The target comes from the actinorhodin polyketide synthase of actinomycetes. Its binding site is a mostly helical surface, with exposed hydrophobic side chains bordered by acidic and polar residues.

Target sequence: MATILSLDKLLALLSESAGEDESIDYTGDILDMEFEALGYDSLAMFNTVNRVERDYGISVGDDIVANAKTPRLLLAEINERLRAVG

The starting design is a 94-residue minibinder: DKIEEVLRIIKRLRNYSDEEFKEFLEKQAERFFRRLEKNKDNPKMVEKIEKRLERYLEMFESVDIDKFPEEEKKMIRRFRRFYRFLLEFIKRLR

Predicted starting complex, target first:
Amino acid sequence: MATILSLDKLLALLSESAGEDESIDYTGDILDMEFEALGYDSLAMFNTVNRVERDYGISVGDDIVANAKTPRLLLAEINERLRAVG
Amino acid sequence: DKIEEVLRIIKRLRNYSDEEFKEFLEKQAERFFRRLEKNKDNPKMVEKIEKRLERYLEMFESVDIDKFPEEEKKMIRRFRRFYRFLLEFIKRLR
């Protein structure tokens, strides 16, 4: 059974990794906003990606944080890997 | 488990040369100062920035550094110094 990571789930993981409160307020279309503009530093992104790899049993590559700077790009990369496993 | 979190962060950085890791930390400092300058008049945002730094420092300080290979010990010590410096800086602005 193939698993797909939703934007809502990604944002929840980001909130948990940043150590902020667990709720996230949407402000319109954030899919193309860079994570830096959303307030997430590189360690928060490392922790999020590490959590995705651990929870879903996949590998997304060492450079994903440097290369996938928006939620749309990151979701596409992760979900490509999830479809390949499933 | 905090030691596993640190291990996975170090794993993503283990292939960095000393110069690449220095550049990584310099970029993180630039982002910190940019965010602080943007938010210096918003006490709630300054508090959030400080709490995140405290969480990062606590994570790196919570592990027994003697359990790591020497190259990874070096990275952990540099992370500890880096986040201690940023925390001292932001606390003096309050």

All structures and binding effects here are computed predictions, and none was measured in a laboratory. Each step mutates the baseline, meaning the best design so far. Residues belong to the binder unless labelled as the target's.

Q: What does R55F, in helix 3, do?

A: Predicted affinity is much higher. R55 hydrogen-bonded to the backbone of target A18 and G19. F55 gives this up and lies against target S17, A18 and G19, whose small size probably leaves room for a flat ring. R55F enters the baseline.

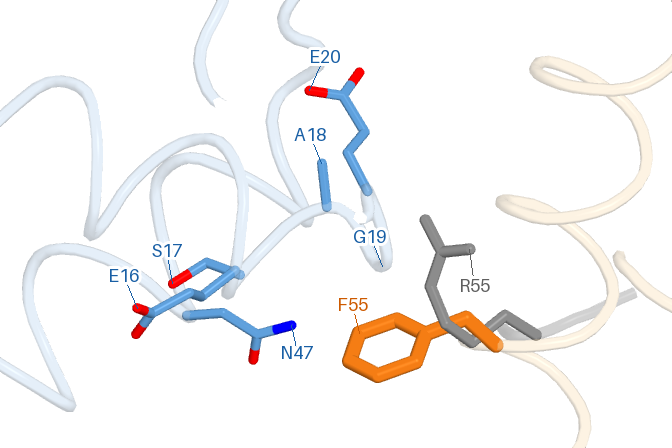
R55F beside target S17, A18 and G19, with the old side chain gray, the new one orange and target residues blue. In every panel, a dashed line is a polar contact in that particular model; the discussion ignores those that don't recur across predictions.

Q: How does F33L+Y83F, in helices 2 and 4, compare?

A: Predicted affinity is about the same. Neither residue at position 33 holds a steady target contact. F83 rests on target L43, which Y83 only grazed, but the pair brings no net gain and is dropped.

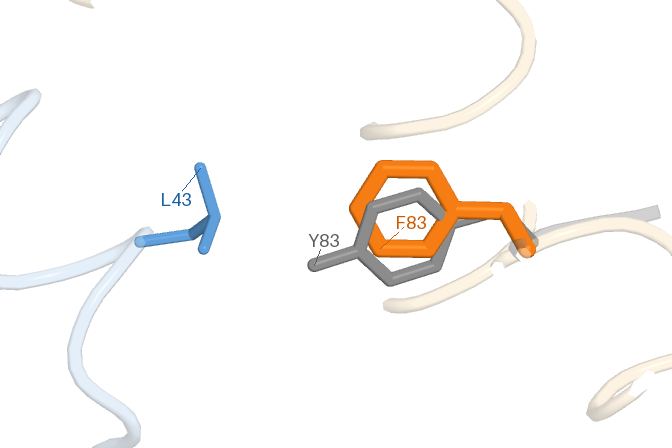
Y83F beside target L43.

Q: What follows from R31A+Y56R, in helices 2 and 3?

A: The pair is computed to be strongly unfavorable. A31 loses the salt bridge to target E36 and the hydrogen bond to target S42. Y56 hydrogen-bonded to target D41 and the target A44 backbone while packing on target D41 and L43. R56 forms a salt bridge to target D41 and still touches target L43, but misses that backbone. This step cannot apportion the loss.

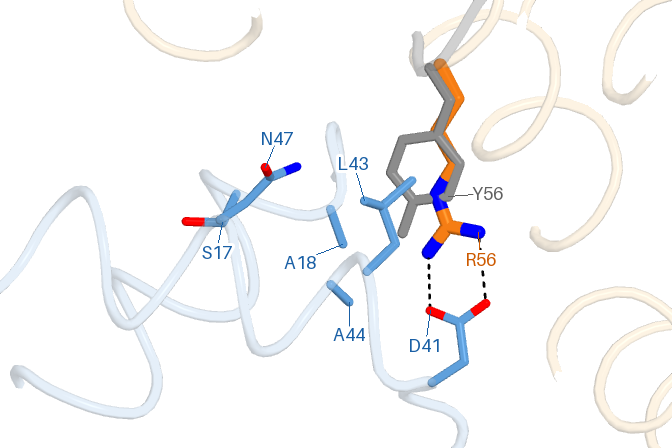
Y56R near target D41, L43 and A44.

Q: And Y56R alone?

A: Predicted affinity is much lower, and the binder has no reliably modelled placement. Tyrosine's rigid ring and hydroxyl probably suit this partly hydrophobic, partly polar spot better than a flexible cation does. Y56 stays.

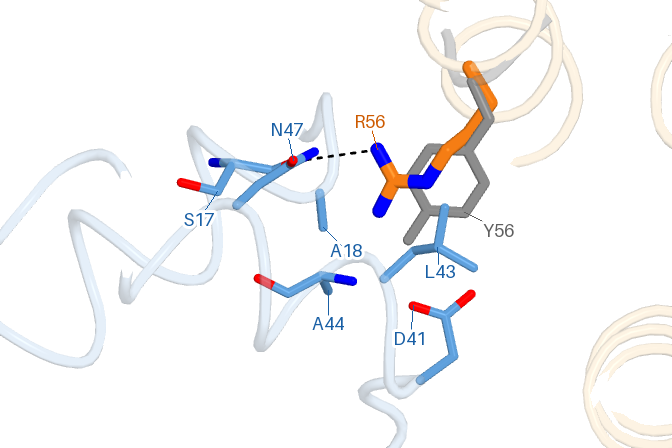
Y56R with target S17, A18, D41, L43, A44 and N47.

Q: What about R8G+K74R, in helices 1 and 4?

A: The combination is computed to be favorable. R8 packed on target N50 and formed a salt bridge with target E53, whereas G8 hydrogen-bonds to target N50 through its backbone. E4 now rests on target R54, and position 74 makes no steady contact either way. Glycine may let helix 1 settle closer, though neither mutation is tested alone. Both are carried forward.

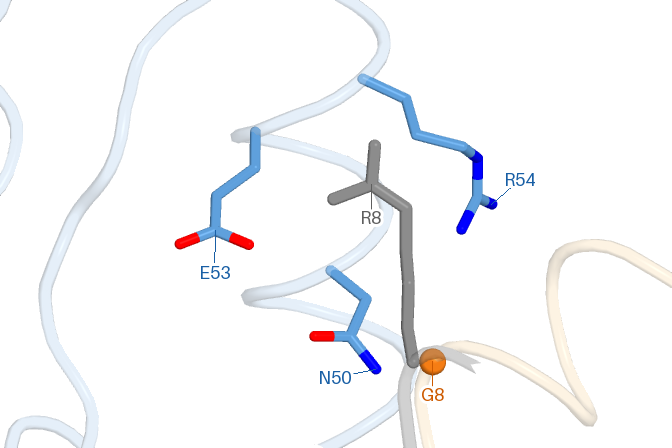
R8G near target N50, E53 and R54.

Q: How does R52Q+Y56R, within helix 3, fare?

A: Predicted affinity is lower. R52 formed salt bridges with target E20 and D41 and hydrogen-bonded to the target G39 backbone. Neutral Q52 retains only a hydrogen bond to target E20. R56 pairs with target D41 but again misses the target A44 backbone. Because Y56R was already unfavorable in the predictions, the effect of R52Q is unclear.

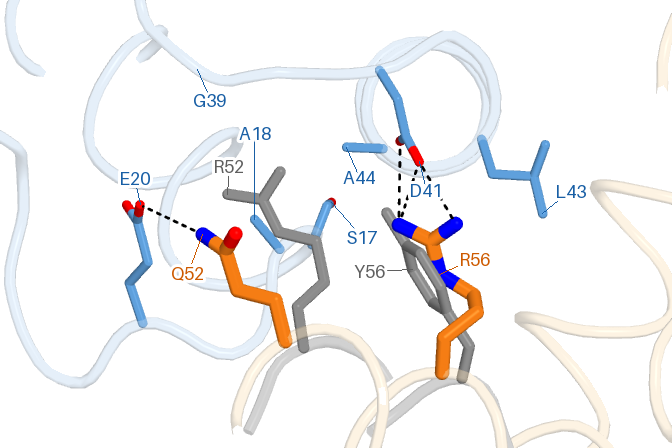
R52Q and Y56R near target E20, G39, D41 and A44.

Q: What happens with F55M+F60L, also in helix 3?

A: This is computed to be highly unfavorable. M55 covers target A18 and G19 but loses target S17, and L60 no longer holds target L43 as F60 did. The aromatic rings probably provide better reach and packing, although their separate contributions are unknown.

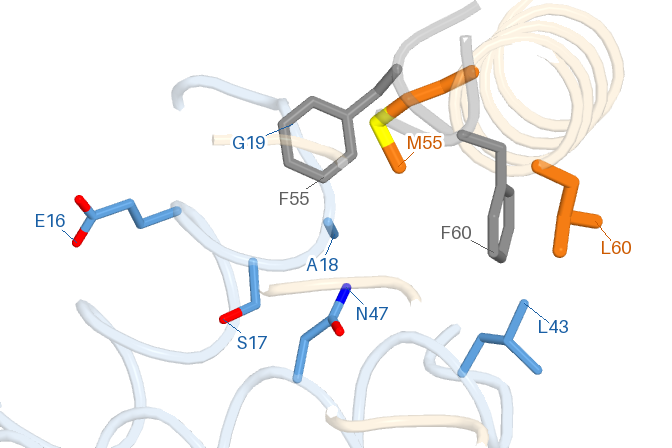
F55M and F60L near target S17, A18, G19 and L43.

Q: Where does R34H+F60V, in helices 2 and 3, leave the design?

A: Predicted affinity is far lower. H34, shorter and mostly neutral, loses the salt bridge to target E36, while V60 falls short of target L43. Target D41 also loses its salt bridge with R52 and its hydrogen bond with Y56, so the disruption spreads beyond the mutated positions.

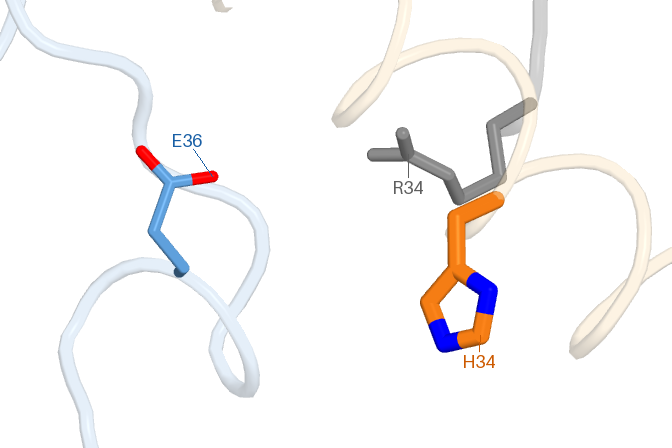
R34H beside target E36.

Q: What is the effect of E5Q, in helix 1?

A: It is computed to be neutral. E5 formed a salt bridge with target R54, whereas Q5 merely brushes target N47. That charge pair appears dispensable, perhaps because water competes for both partners. The baseline keeps E5.

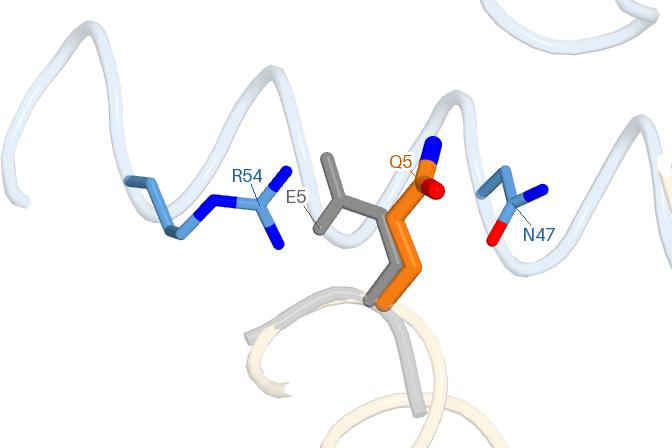
E5Q near target N47 and R54.

Q: What comes of F79K, in helix 4?

A: Predicted affinity is much lower. Lysine touches target L43 as phenylalanine did, but probably brings a poorly tolerated charge into hydrophobic surroundings. The salt bridges from R52 to target D41 and from E5 to target R54 also disappear.

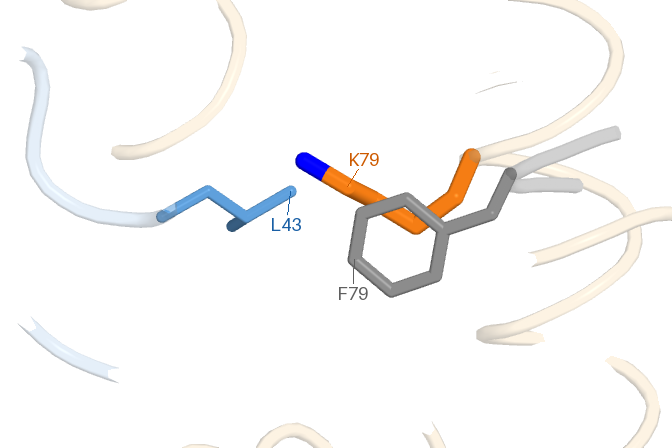
F79K beside target L43.

Q: How does E4L+Y83W, in helices 1 and 4, perform?

A: Predicted affinity is essentially unchanged. L4 leans on target R54 as E4 did, and the larger W83 makes fuller contact with target L43. As with F83, extra contact here comes with no overall benefit, and the baseline stands.

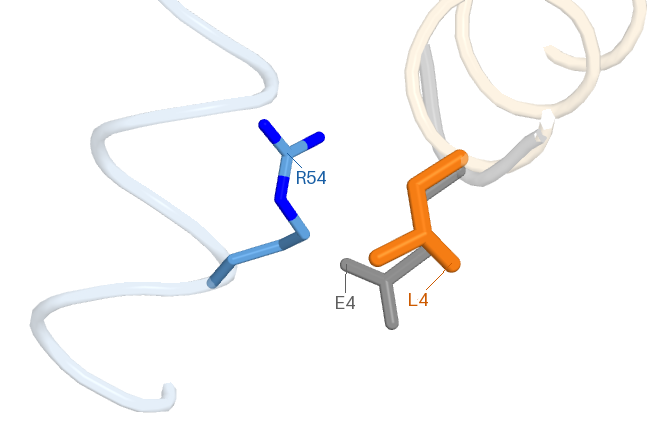
E4L beside target R54.

Q: What does R12K+L13V, in helix 1, bring?

A: The pair is computed to be unfavorable. K12 keeps the packing on target F46 and the salt bridge to target E53, but loses arginine's hydrogen bonds to target N50 and the target G61 backbone. V13 scarcely reaches target F46, on which L13 rested. Either shortened side chain could be responsible.

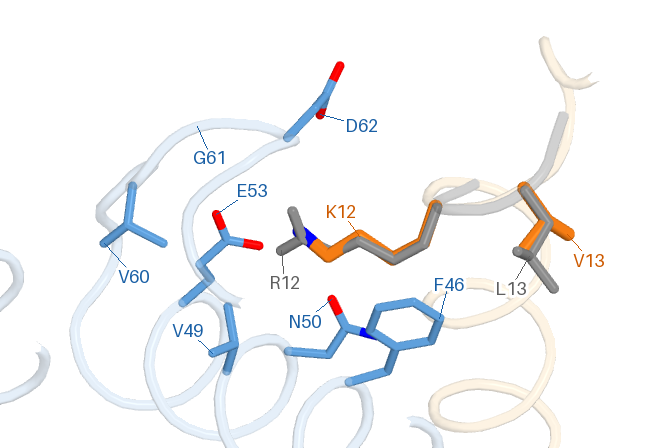
R12K and L13V near target F46, N50, E53 and G61.

Q: What results from E5W+F24D, in helices 1 and 2?

A: Predicted affinity is far lower. W5 trades the salt bridge to target R54 for contacts with target S17, L43 and N47. F24 covered target S42, L43 and F46, whereas D24 only hydrogen-bonds to target S42. Replacing a ring with a charge beside this hydrophobic patch is a likely cost, though it is not isolated.

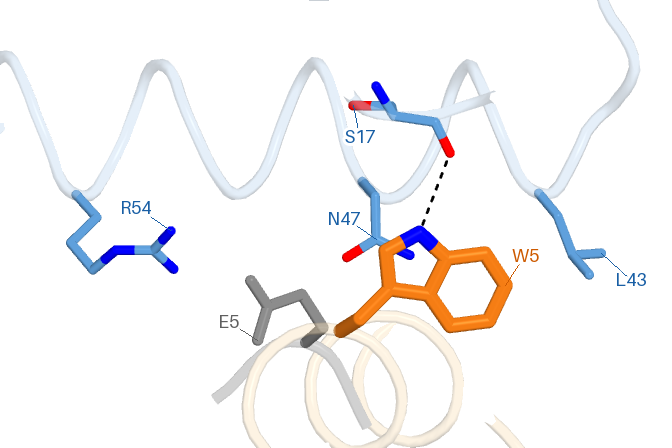
E5W near target S17, L43, N47 and R54.

Q: What does R12E, in helix 1, change?

A: It is computed to be strongly unfavorable. E12 still touches target F46, but arginine's hydrogen bonds are gone and the salt bridge with target E53 becomes a meeting of negative charges. Repulsion and lost bonding probably both contribute.

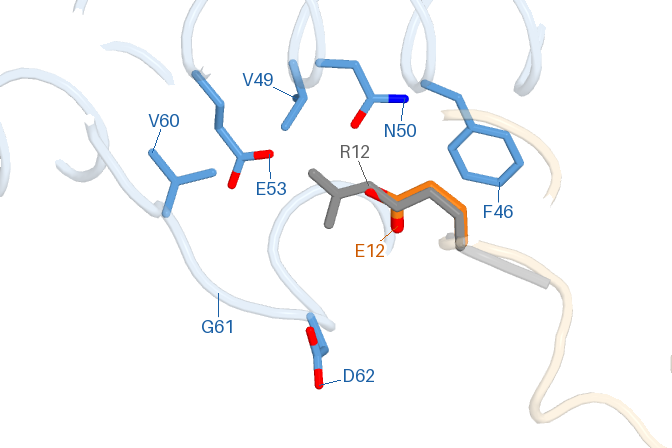
R12E near target F46, N50, E53 and G61.

Q: How does E4R+R31A, in helices 1 and 2, turn out?

A: Predicted affinity is higher. R4 packs on target R54 despite their like charges, and A31 gives up its bonds to target E36 and S42. Nearby, Q28 gains packing on target D41 and hydrogen bonds to the backbone of target S42 and L43. Alanine may make room for this, but the contacts do not fully explain the gain, and neither mutation can be credited alone. Both join the baseline.

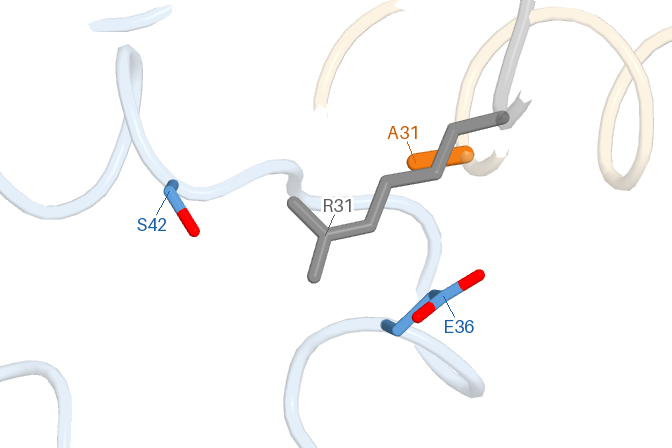
R31A near target E36 and S42.

Q: What happens with R52F+F55L, in helix 3?

A: This is computed to be very unfavorable, and the binder shifts on the target. F52 packs on target A18, D41 and A44 but cannot form the salt bridges to target E20 and D41. L55 only skims target S17, A18 and G19, and Y56 loses its hydrogen bond to target D41. Lost charge pairing and poorer packing may both matter.

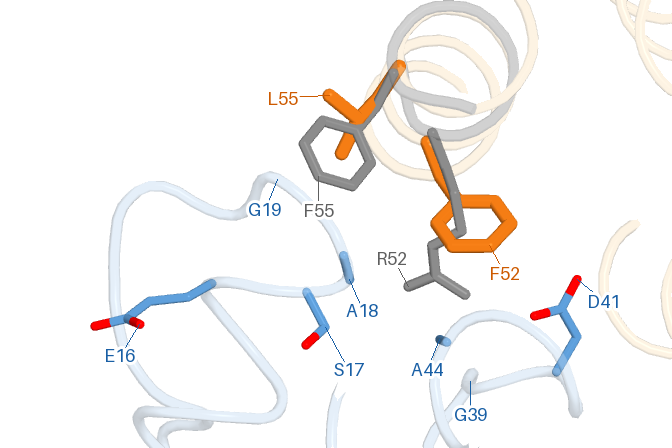
R52F and F55L near target S17, A18, G19, D41 and A44.

The best design overall carries E4R+R8G+R31A+R55F+K74R. Its predicted affinity is much higher than that of the starting design, and its interface is modelled with confidence.

Final sequence: DKIREVLGIIKRLRNYSDEEFKEFLEKQAEAFFRRLEKNKDNPKMVEKIEKRLEFYLEMFESVDIDKFPEEEKRMIRRFRRFYRFLLEFIKRLR

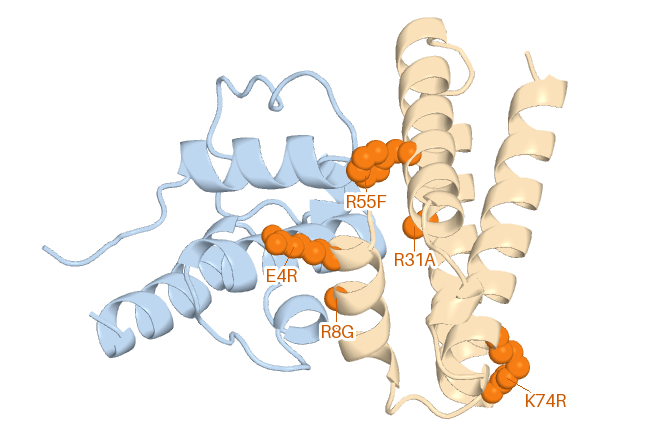
The final complex, with the target pale blue, the binder pale orange and side chains that differ from the start as orange spheres.

Against this target, the predictions favor hydrophobic cover for target L43 and F46, supplied by I9, L13, F24, Y56 and F60, with F79 also worth keeping. They favor phenylalanine at 55, over target S17, A18 and G19, and tyrosine at 56, where it both packs and hydrogen-bonds. Around this center, they favor arginine at 12, facing target N50, E53 and G61. Arginines at 52 (facing target E20 and D41) and 34 (facing target E36) look useful too, as do the small residues at 8 and 31, though all these were changed only in pairs. Q28 adds hydrogen bonds around target D41, S42 and L43, while positions 4, 5 and 83 appear tolerant.

The predictions disfavor arginine at 56, lysine at 79 and glutamate at 12. On evidence from paired mutations, they also argue against aspartate at 24, a shorter side chain at 13, and aliphatic replacements for the rings at 55 and 60.